# Mutating a minibinder against an ArsR-type protein

The target was an HTH arsR-type domain-containing protein from Bacillota.

Target sequence: MNKQEQLNVIKEDFINCQKVLLAIGDETRQAILLVLMETECQTGLRVGKITKQTHLSRPAVSHHLKILREAGIILMRKEGTKNFYYVDVRTKLGLLKNLVLDIEKLMQNFY

Starting binder sequence: SKKEEVEEIVEEEKELARSVAKQVESEKVEKTLESTESILDEAAKFIIEKGLFGKYYKKVLGILFMLLVFVLFKAVQEEIKKKKKQ

Structure prediction before any mutation:
């Protein structure tokens, strides 16, 4: 595969990831996602814990969690009245994996 | 300087990636971490040497890192799930 063909593959990967890329392109949402991925990744976190670790207001965290949920990046589960948020590896992350692997091939084969 | 700032960002990103990776002991996760660090180093090189992305280089590094850490996190979760079945 030549360099231009590899770039065309990456372009298609970007198109497939567009909604997820827009959701993760915000610096605040990145901070929230990193907290979720570093800490208790299997159990999830409540808004109060996320607020404490990101130093954001509760309304701001709630707003960004809604955007991340609508993009399919995180899920929410309930334990009684408690809501726990966690990163969902089963949906959109396969598309991101394709993009990353194809960029890696470009770097290894042509740079 | 821009060079110092880029190198500082990349080192912070590598530290976070290492924190994610150490949630499980796995050769697959360690190889994924090594790839993540290598890609970040190459991106930094292009930004410093070729001036790629102009004034947007911080945002590009942030997005690139989020892509890489999602792949790493998926590998971590898969290995944790695999070890629980044993």
């Amino acid at each position: 595969m030549n360099k231009q063909e590899q770039l065309n593959v990456i372009k298609e990967d970007f198109i497939n990831c567009q909604k997820v890329l827009l959701a993760i392109g915000d610096e605040t949402r990145q901070a929230i996602l990193l907290v979720l991925m570093e800490t208790e990744c299997q159990t999830g976190l409540r808004v109060g814990k996320i607020t404490k670790q990101t130093h954001l207001s509760r309304p701001a965290v709630s707003h960004h969690l809604k955007i991340l949920r609508e993009a399919g990046i995180i899920l929410m589960r309930k334990e009684g009245t408690k809501n726990f948020y966690y990163v969902d590896v089963r949906t959109k992350l396969g598309l991101l994996k394709n993009l990353v692997l194809d960029i890696e091939k470009l770097m290894q084969n042509f740079y | 300087s821009k060079k110092e700032e880029v190198e500082e960002i990349v080192e912070e990103e590598k530290e976070l990636a290492r924190s994610v990776a150490k949630q499980v002991e796995s050769e697959k996760v360690e190889k994924t971490l090594e790839s993540t660090e290598s890609i970040l180093d190459e991106a930094a090189k292009f930004i410093i040497e070729k001036g790629l992305f102009g004034k947007y280089y911080k945002k590009v590094l942030g997005i690139l890192f989020m892509l890489l850490v999602f792949v790493l996190f998926k590998a971590v979760q898969e290995e944790i799930k695999k070890k629980k079945k044993q």

All structures and binding outcomes described here were computed, and none was measured.

## 1. F73A

In the starting design, the first parent sequence, Phe73 on binder helix 3 rested against the target's Met37, Cys41, Val87 and Val89. F73A was predicted to strongly disfavor complex formation and was dropped. The variant could not be placed on the target with confidence, probably because alanine's methyl group was too small to cover this hydrophobic patch.

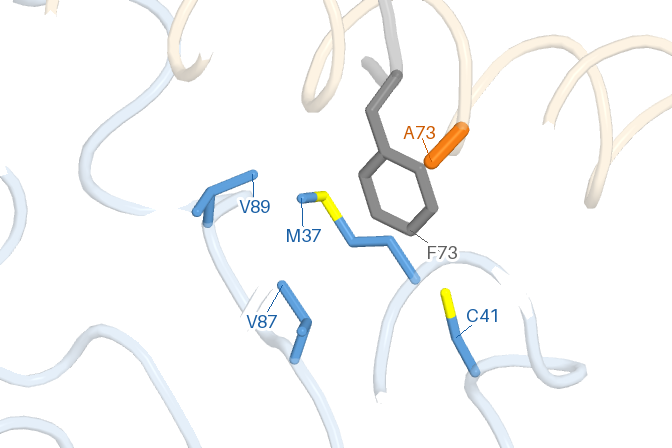
F73A, with the old side chain in gray, the new one in orange, and target residues Met37, Cys41, Val87 and Val89 in blue. In every panel, a dashed line is a polar contact in that particular model; some don't hold up in repeat predictions, and the text doesn't count them.

## 2. Q77F

One turn further along, the binder's Gln77 touched target Cys41 and Val89. With Q77F, the prediction was much looser binding, so glutamine stayed. No reliable bound structure emerged. A rigid ring may have been too bulky for a spot that accommodated a flexible, polar side chain.

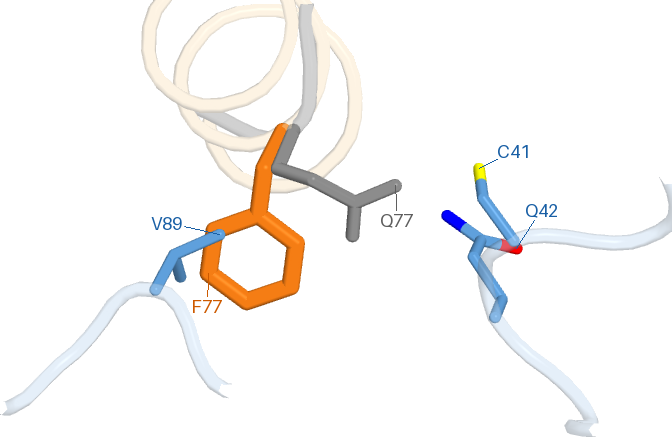
Q77F superimposed on the parent's pose, beside target Cys41, Gln42 and Val89.

## 3. I63V

Ile63, also on binder helix 3, lay against target Gly25. Following I63V, predicted affinity remained near that of the parent sequence, which was retained. Valine only grazed target Ile24, Gly25 and Gln30, suggesting that isoleucine's extra carbon contributed little.

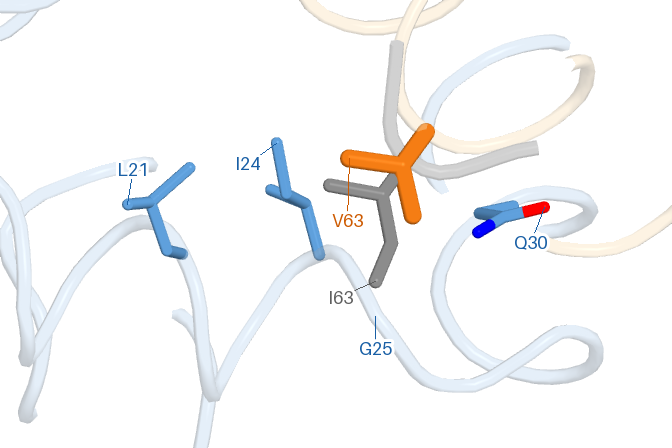
I63V with target Leu21, Ile24, Gly25 and Gln30.

## 4. F70N

Phe70 on binder helix 3 sat among the target's Ile24, Leu33, Met37, Ile73, Val87, Leu93 and Leu96. The computed outcome of F70N was a large loss of target engagement, and the variant was discarded. Its placement on the target was uncertain. Burying asparagine's amide among greasy side chains would likely cost hydrogen bonds to water while offering little in return.

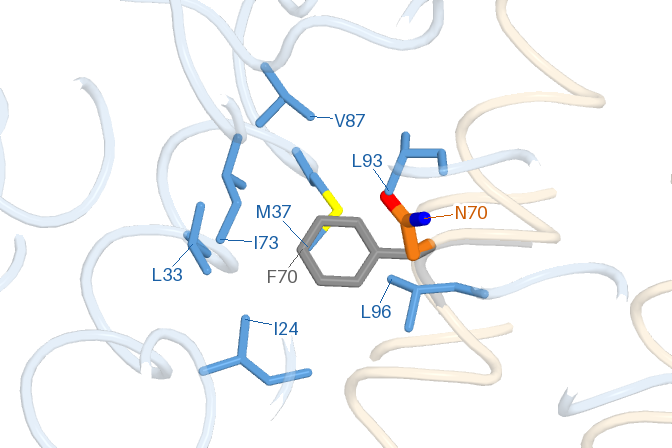
F70N overlaid on the parent's pose, among target residues including Leu33, Met37, Ile73 and Leu96.

## 5. S35R

On binder helix 2, Ser35 made only faint contact with target Glu104. S35R was predicted to favor complex formation, and this variant became the parent sequence.

Arginine formed a salt bridge with Glu104, so its reach and positive charge probably accounted for the gain. Helix 3 contacts shifted too: binder Leu67 and Lys74 picked up target Ile24 and Leu93, respectively, while binder Phe70 and Phe73 let go of target Leu93 and Val89.

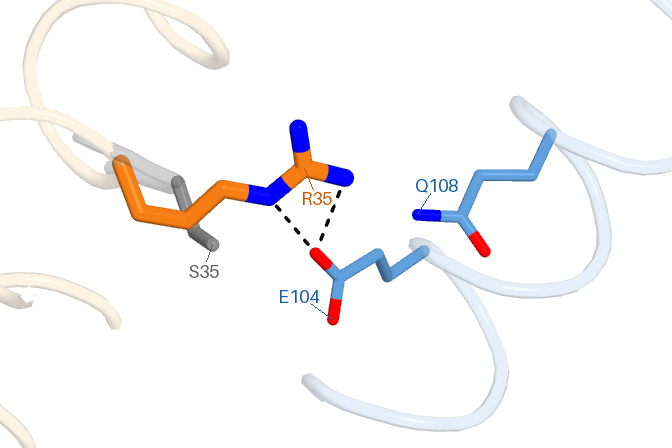
S35R with target Glu104 and Gln108.

## 6. F46I+V71L

Phe46 on binder helix 2 leaned on target Met107 and Tyr111, whereas Val71 on helix 3 had no consistent partner on the target. Introducing F46I+V71L gave much tighter modelled binding, and both mutations were carried forward.

Ile46 kept the same partners, and Leu71 reached target Leu96, Lys97 and Val100. Binder Ile39 and Leu52 also gained contacts with target Glu104 and Tyr111, although binder Glu42 came close to the like-charged Glu104. The longer leucine plausibly filled a gap at the interface, but neither mutation was tested alone, so the credit belonged to the pair.

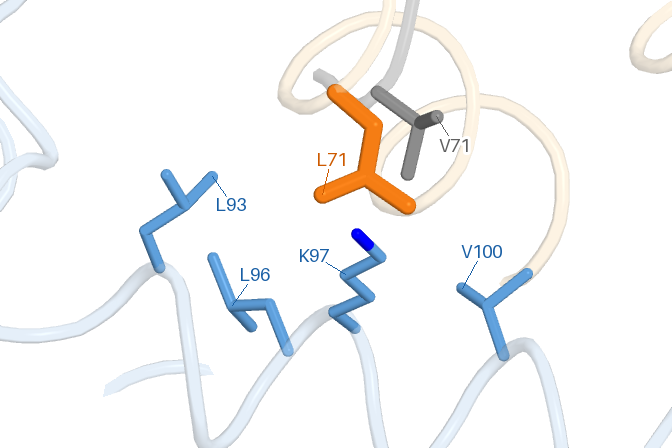
V71L with target Leu93, Leu96, Lys97 and Val100.

## 7. A43S+L64I

Ala43 on binder helix 2 brushed target Met107, and Leu64 on helix 3 packed against target Ile103. Relative to the parent sequence, predicted affinity fell sharply after A43S+L64I, and neither mutation was kept.

Neither new residue held a steady target contact. Among other shifts, binder Leu52 lost target Tyr111, and binder Leu67 traded target Leu99 for Val100. Serine's polarity or isoleucine's branching near the backbone may have disturbed the packing, though their effects could not be separated.

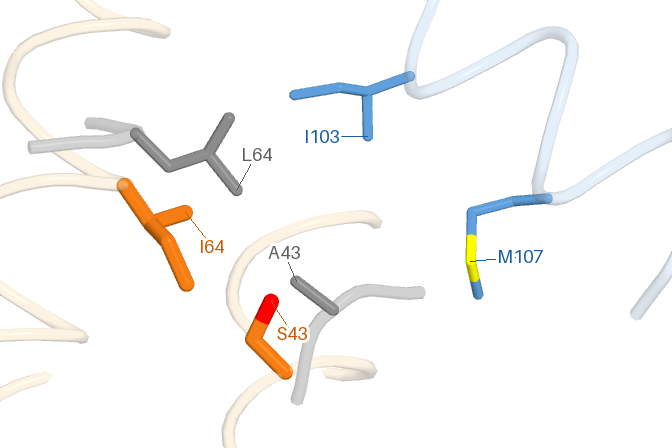
A43S+L64I with target Ile103 and Met107.

## 8. M66E+F70P

Met66 on binder helix 3 contacted target Ile24, Gln30, Leu33 and Leu34, while Phe70 occupied the neighboring hydrophobic pocket. For M66E+F70P, the predicted result was a severe loss of engagement, leaving the parent sequence in place.

There was no trustworthy model of the complex. Glutamate brought charge to a mostly nonpolar surface, and proline lacks the backbone hydrogen that a helix needs for its hydrogen bonds. Either could have been enough.

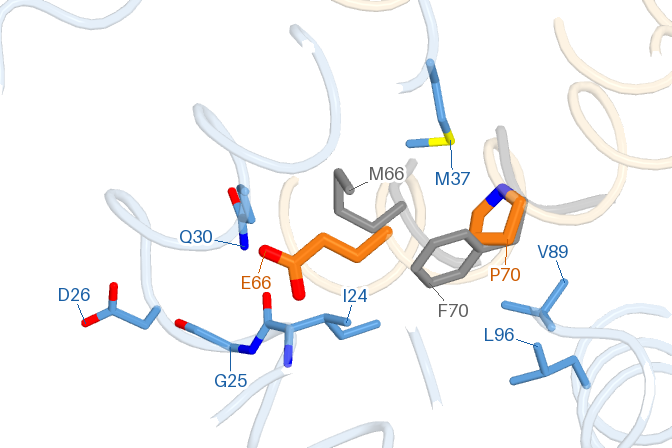
M66E+F70P laid over the parent's pose, with target residues including Ile24, Gln30, Met37 and Leu96.

## 9. F70L

In the parent sequence, binder Phe70 touched target Ile24, Leu33, Met37, Ile73, Val87, Val89 and Leu96. F70L was computed to strongly favor complex formation and joined the parent sequence.

Leucine kept only Met37, Ile73 and Val89 from that set. However, binder Lys74 gained a salt bridge to target Asp88 and packing against Val89, binder Ile63 reached target Ile24, and binder Glu42 no longer sat close to target Glu104. A smaller side chain that was still hydrophobic may have let the surrounding interface settle more comfortably.

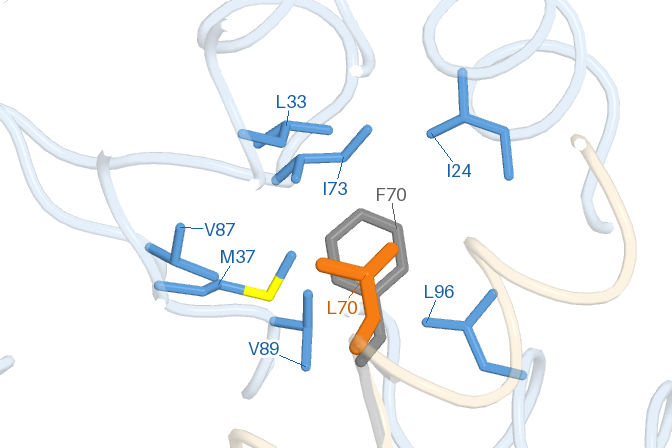
F70L among target residues including Met37, Ile73, Val87 and Val89.

## 10. L70K

The binder's new Leu70 nestled against target Met37, Ile73 and Val89. With L70K, expected binding became far looser, so leucine was retained. No dependable binding pose was found. Like asparagine earlier, lysine probably placed a water-loving group in a pocket that offered it little compensation.

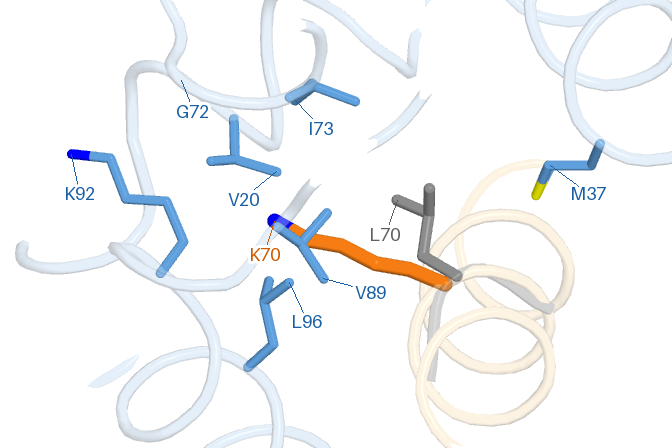
L70K superimposed on the parent's pose, with target residues including Met37, Ile73, Val89 and Lys92.

## 11. S19R

Ser19 on binder helix 1 lightly touched target Glu38. Predicted affinity was maintained following S19R, and the parent sequence stayed as it was. Arginine made a salt bridge with Glu38, while binder Leu70 lost contact with target Ile73. The new charge pair may have only just repaid the cost of shedding water and immobilizing a long side chain.

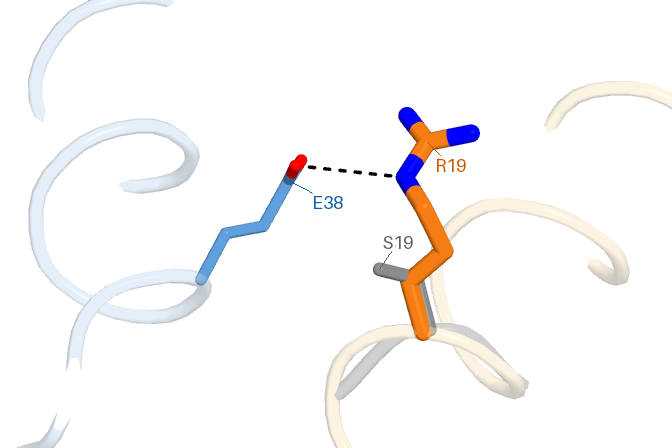
S19R with target Glu38.

## 12. F73Y

At this stage, binder Phe73 rested on target Met37 and Val87. The modelled outcome of F73Y was essentially no change in engagement, and it was not adopted.

Tyrosine kept those contacts, added target Cys41 and Val89, and hydrogen-bonded to the backbone of target Thr39 and Cys41. Other contacts came and went, with binder Leu70 losing target Ile73 and Val89. Together with F73A, this suggested that the ring mattered and the hydroxyl was optional.

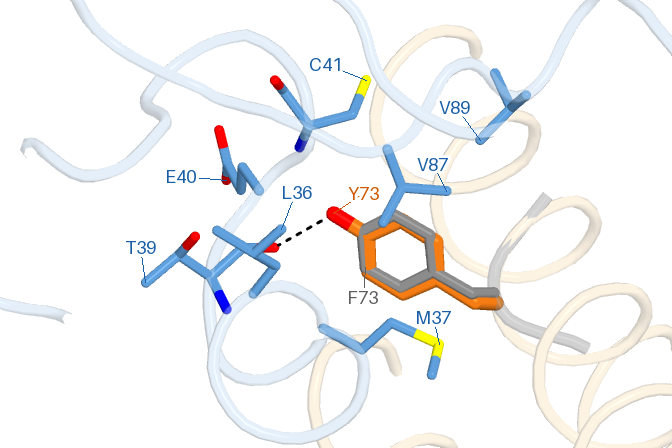
F73Y with target residues including Met37, Thr39, Cys41 and Val87.

## 13. I39N

Ile39 on binder helix 2 lay against target Glu104. In the predictions, I39N heavily disfavored complex formation, so it was set aside.

Asparagine merely skimmed target Glu104 and Met107. Binder Glu42 lost its hydrogen bond to the backbone of target Gln108, and binder Leu52 and Leu70 parted from target Tyr111 and Ile73. A nonpolar side chain here likely helped seat helix 2, since even glutamate offers a hydrocarbon stem to pack against.

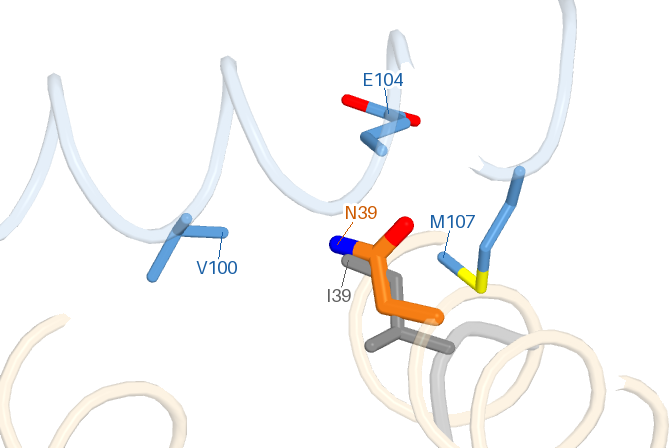
I39N with target Val100, Glu104 and Met107.

## 14. Q23S+I39L

Gln23 on binder helix 1 hydrogen-bonded to the backbone of target Met37, and binder Ile39 contacted target Glu104. Introducing Q23S+I39L left predicted binding steady, and the parent sequence was kept.

Ser23 had no lasting target contact, while Leu39 packed against Glu104 and Met107 of the target. The bond from binder Glu42 to target Gln108 disappeared again, so its loss alone was unlikely to explain I39N. Leucine seemed an adequate hydrophobic substitute, although the two mutations could have offset each other.

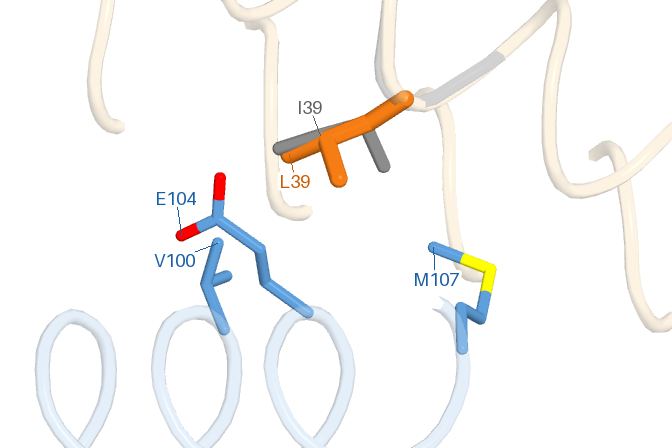
I39L with target Val100, Glu104 and Met107.

## 15. R35K

Arg35 on binder helix 2 formed a salt bridge with target Glu104. After R35K, computed affinity roughly matched that of the parent sequence, and arginine stayed. Lysine preserved the bridge and also packed against Glu104, suggesting that either long, positively charged side chain could serve.

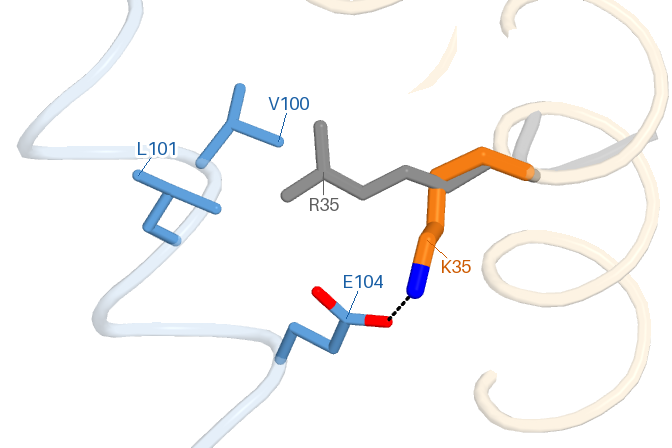
R35K with target Val100, Leu101 and Glu104.

## 16. I80Y

Near the end of binder helix 3, Ile80 scarcely reached target Gln42. The predicted effect of I80Y on engagement was negligible, and it was not carried forward. Tyrosine lay against target Cys41 and Gln42, while binder Leu70 lost target Ile73. Extra contact at the edge of the interface apparently brought no net benefit.

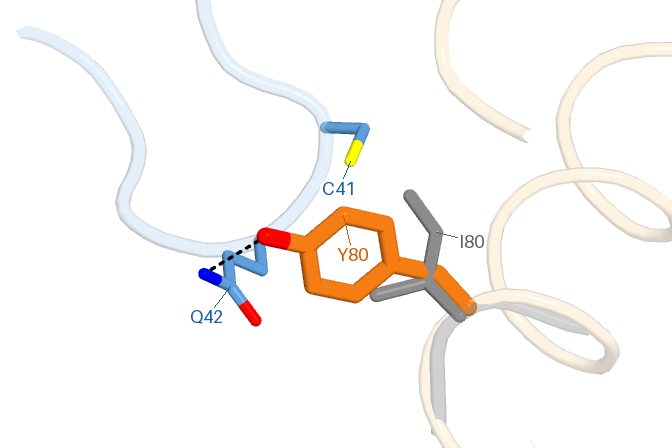
I80Y with target Cys41 and Gln42.

## The best design and what the target wants

The best design overall was variant 9, which carried S35R+F46I+F70L+V71L. It ranked far above the start in predicted binding, and its interface was modelled with confidence.

Final binder sequence: SKKEEVEEIVEEEKELARSVAKQVESEKVEKTLERTESILDEAAKIIIEKGLFGKYYKKVLGILFMLLVLLLFKAVQEEIKKKKKQ

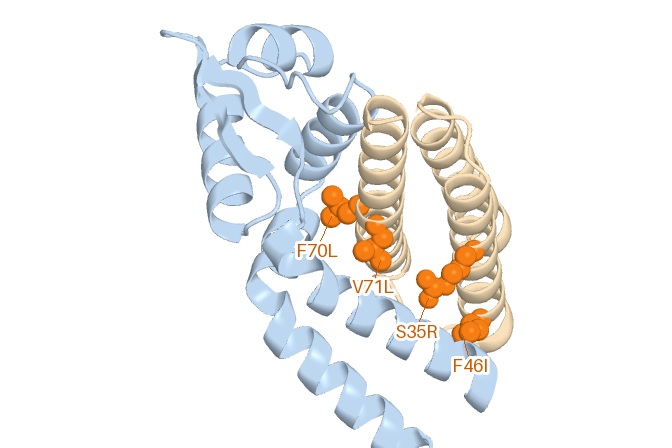
The final complex, with the target in pale blue, the binder in pale orange, and side chains that differ from the start as orange spheres.

The predictions favored a hydrophobic face on binder helix 3. Position 70, facing target Met37, Ile73 and Val89, did best with leucine, even though phenylalanine touched more of the target. Position 73 suited an aromatic ring, either phenylalanine or tyrosine. Binder Met66, Leu67 and Leu71 extended this face, and Lys74 paired with target Asp88 beside it.

On binder helix 2, the predictions favored arginine or lysine at position 35 and isoleucine or leucine at 39, both facing target Glu104. Binder Ile46 covered target Met107 and Tyr111, and was favored in combination with Leu71.

The changes to avoid, by these predictions, were polar or charged residues at binder position 70, alanine at 73, asparagine at 39 and phenylalanine at 77, along with the pairs A43S+L64I and M66E+F70P. Added contacts at positions 19 and 80 made little difference, so a well-fitted hydrophobic center with a positive charge opposite target Glu104 appeared to matter most.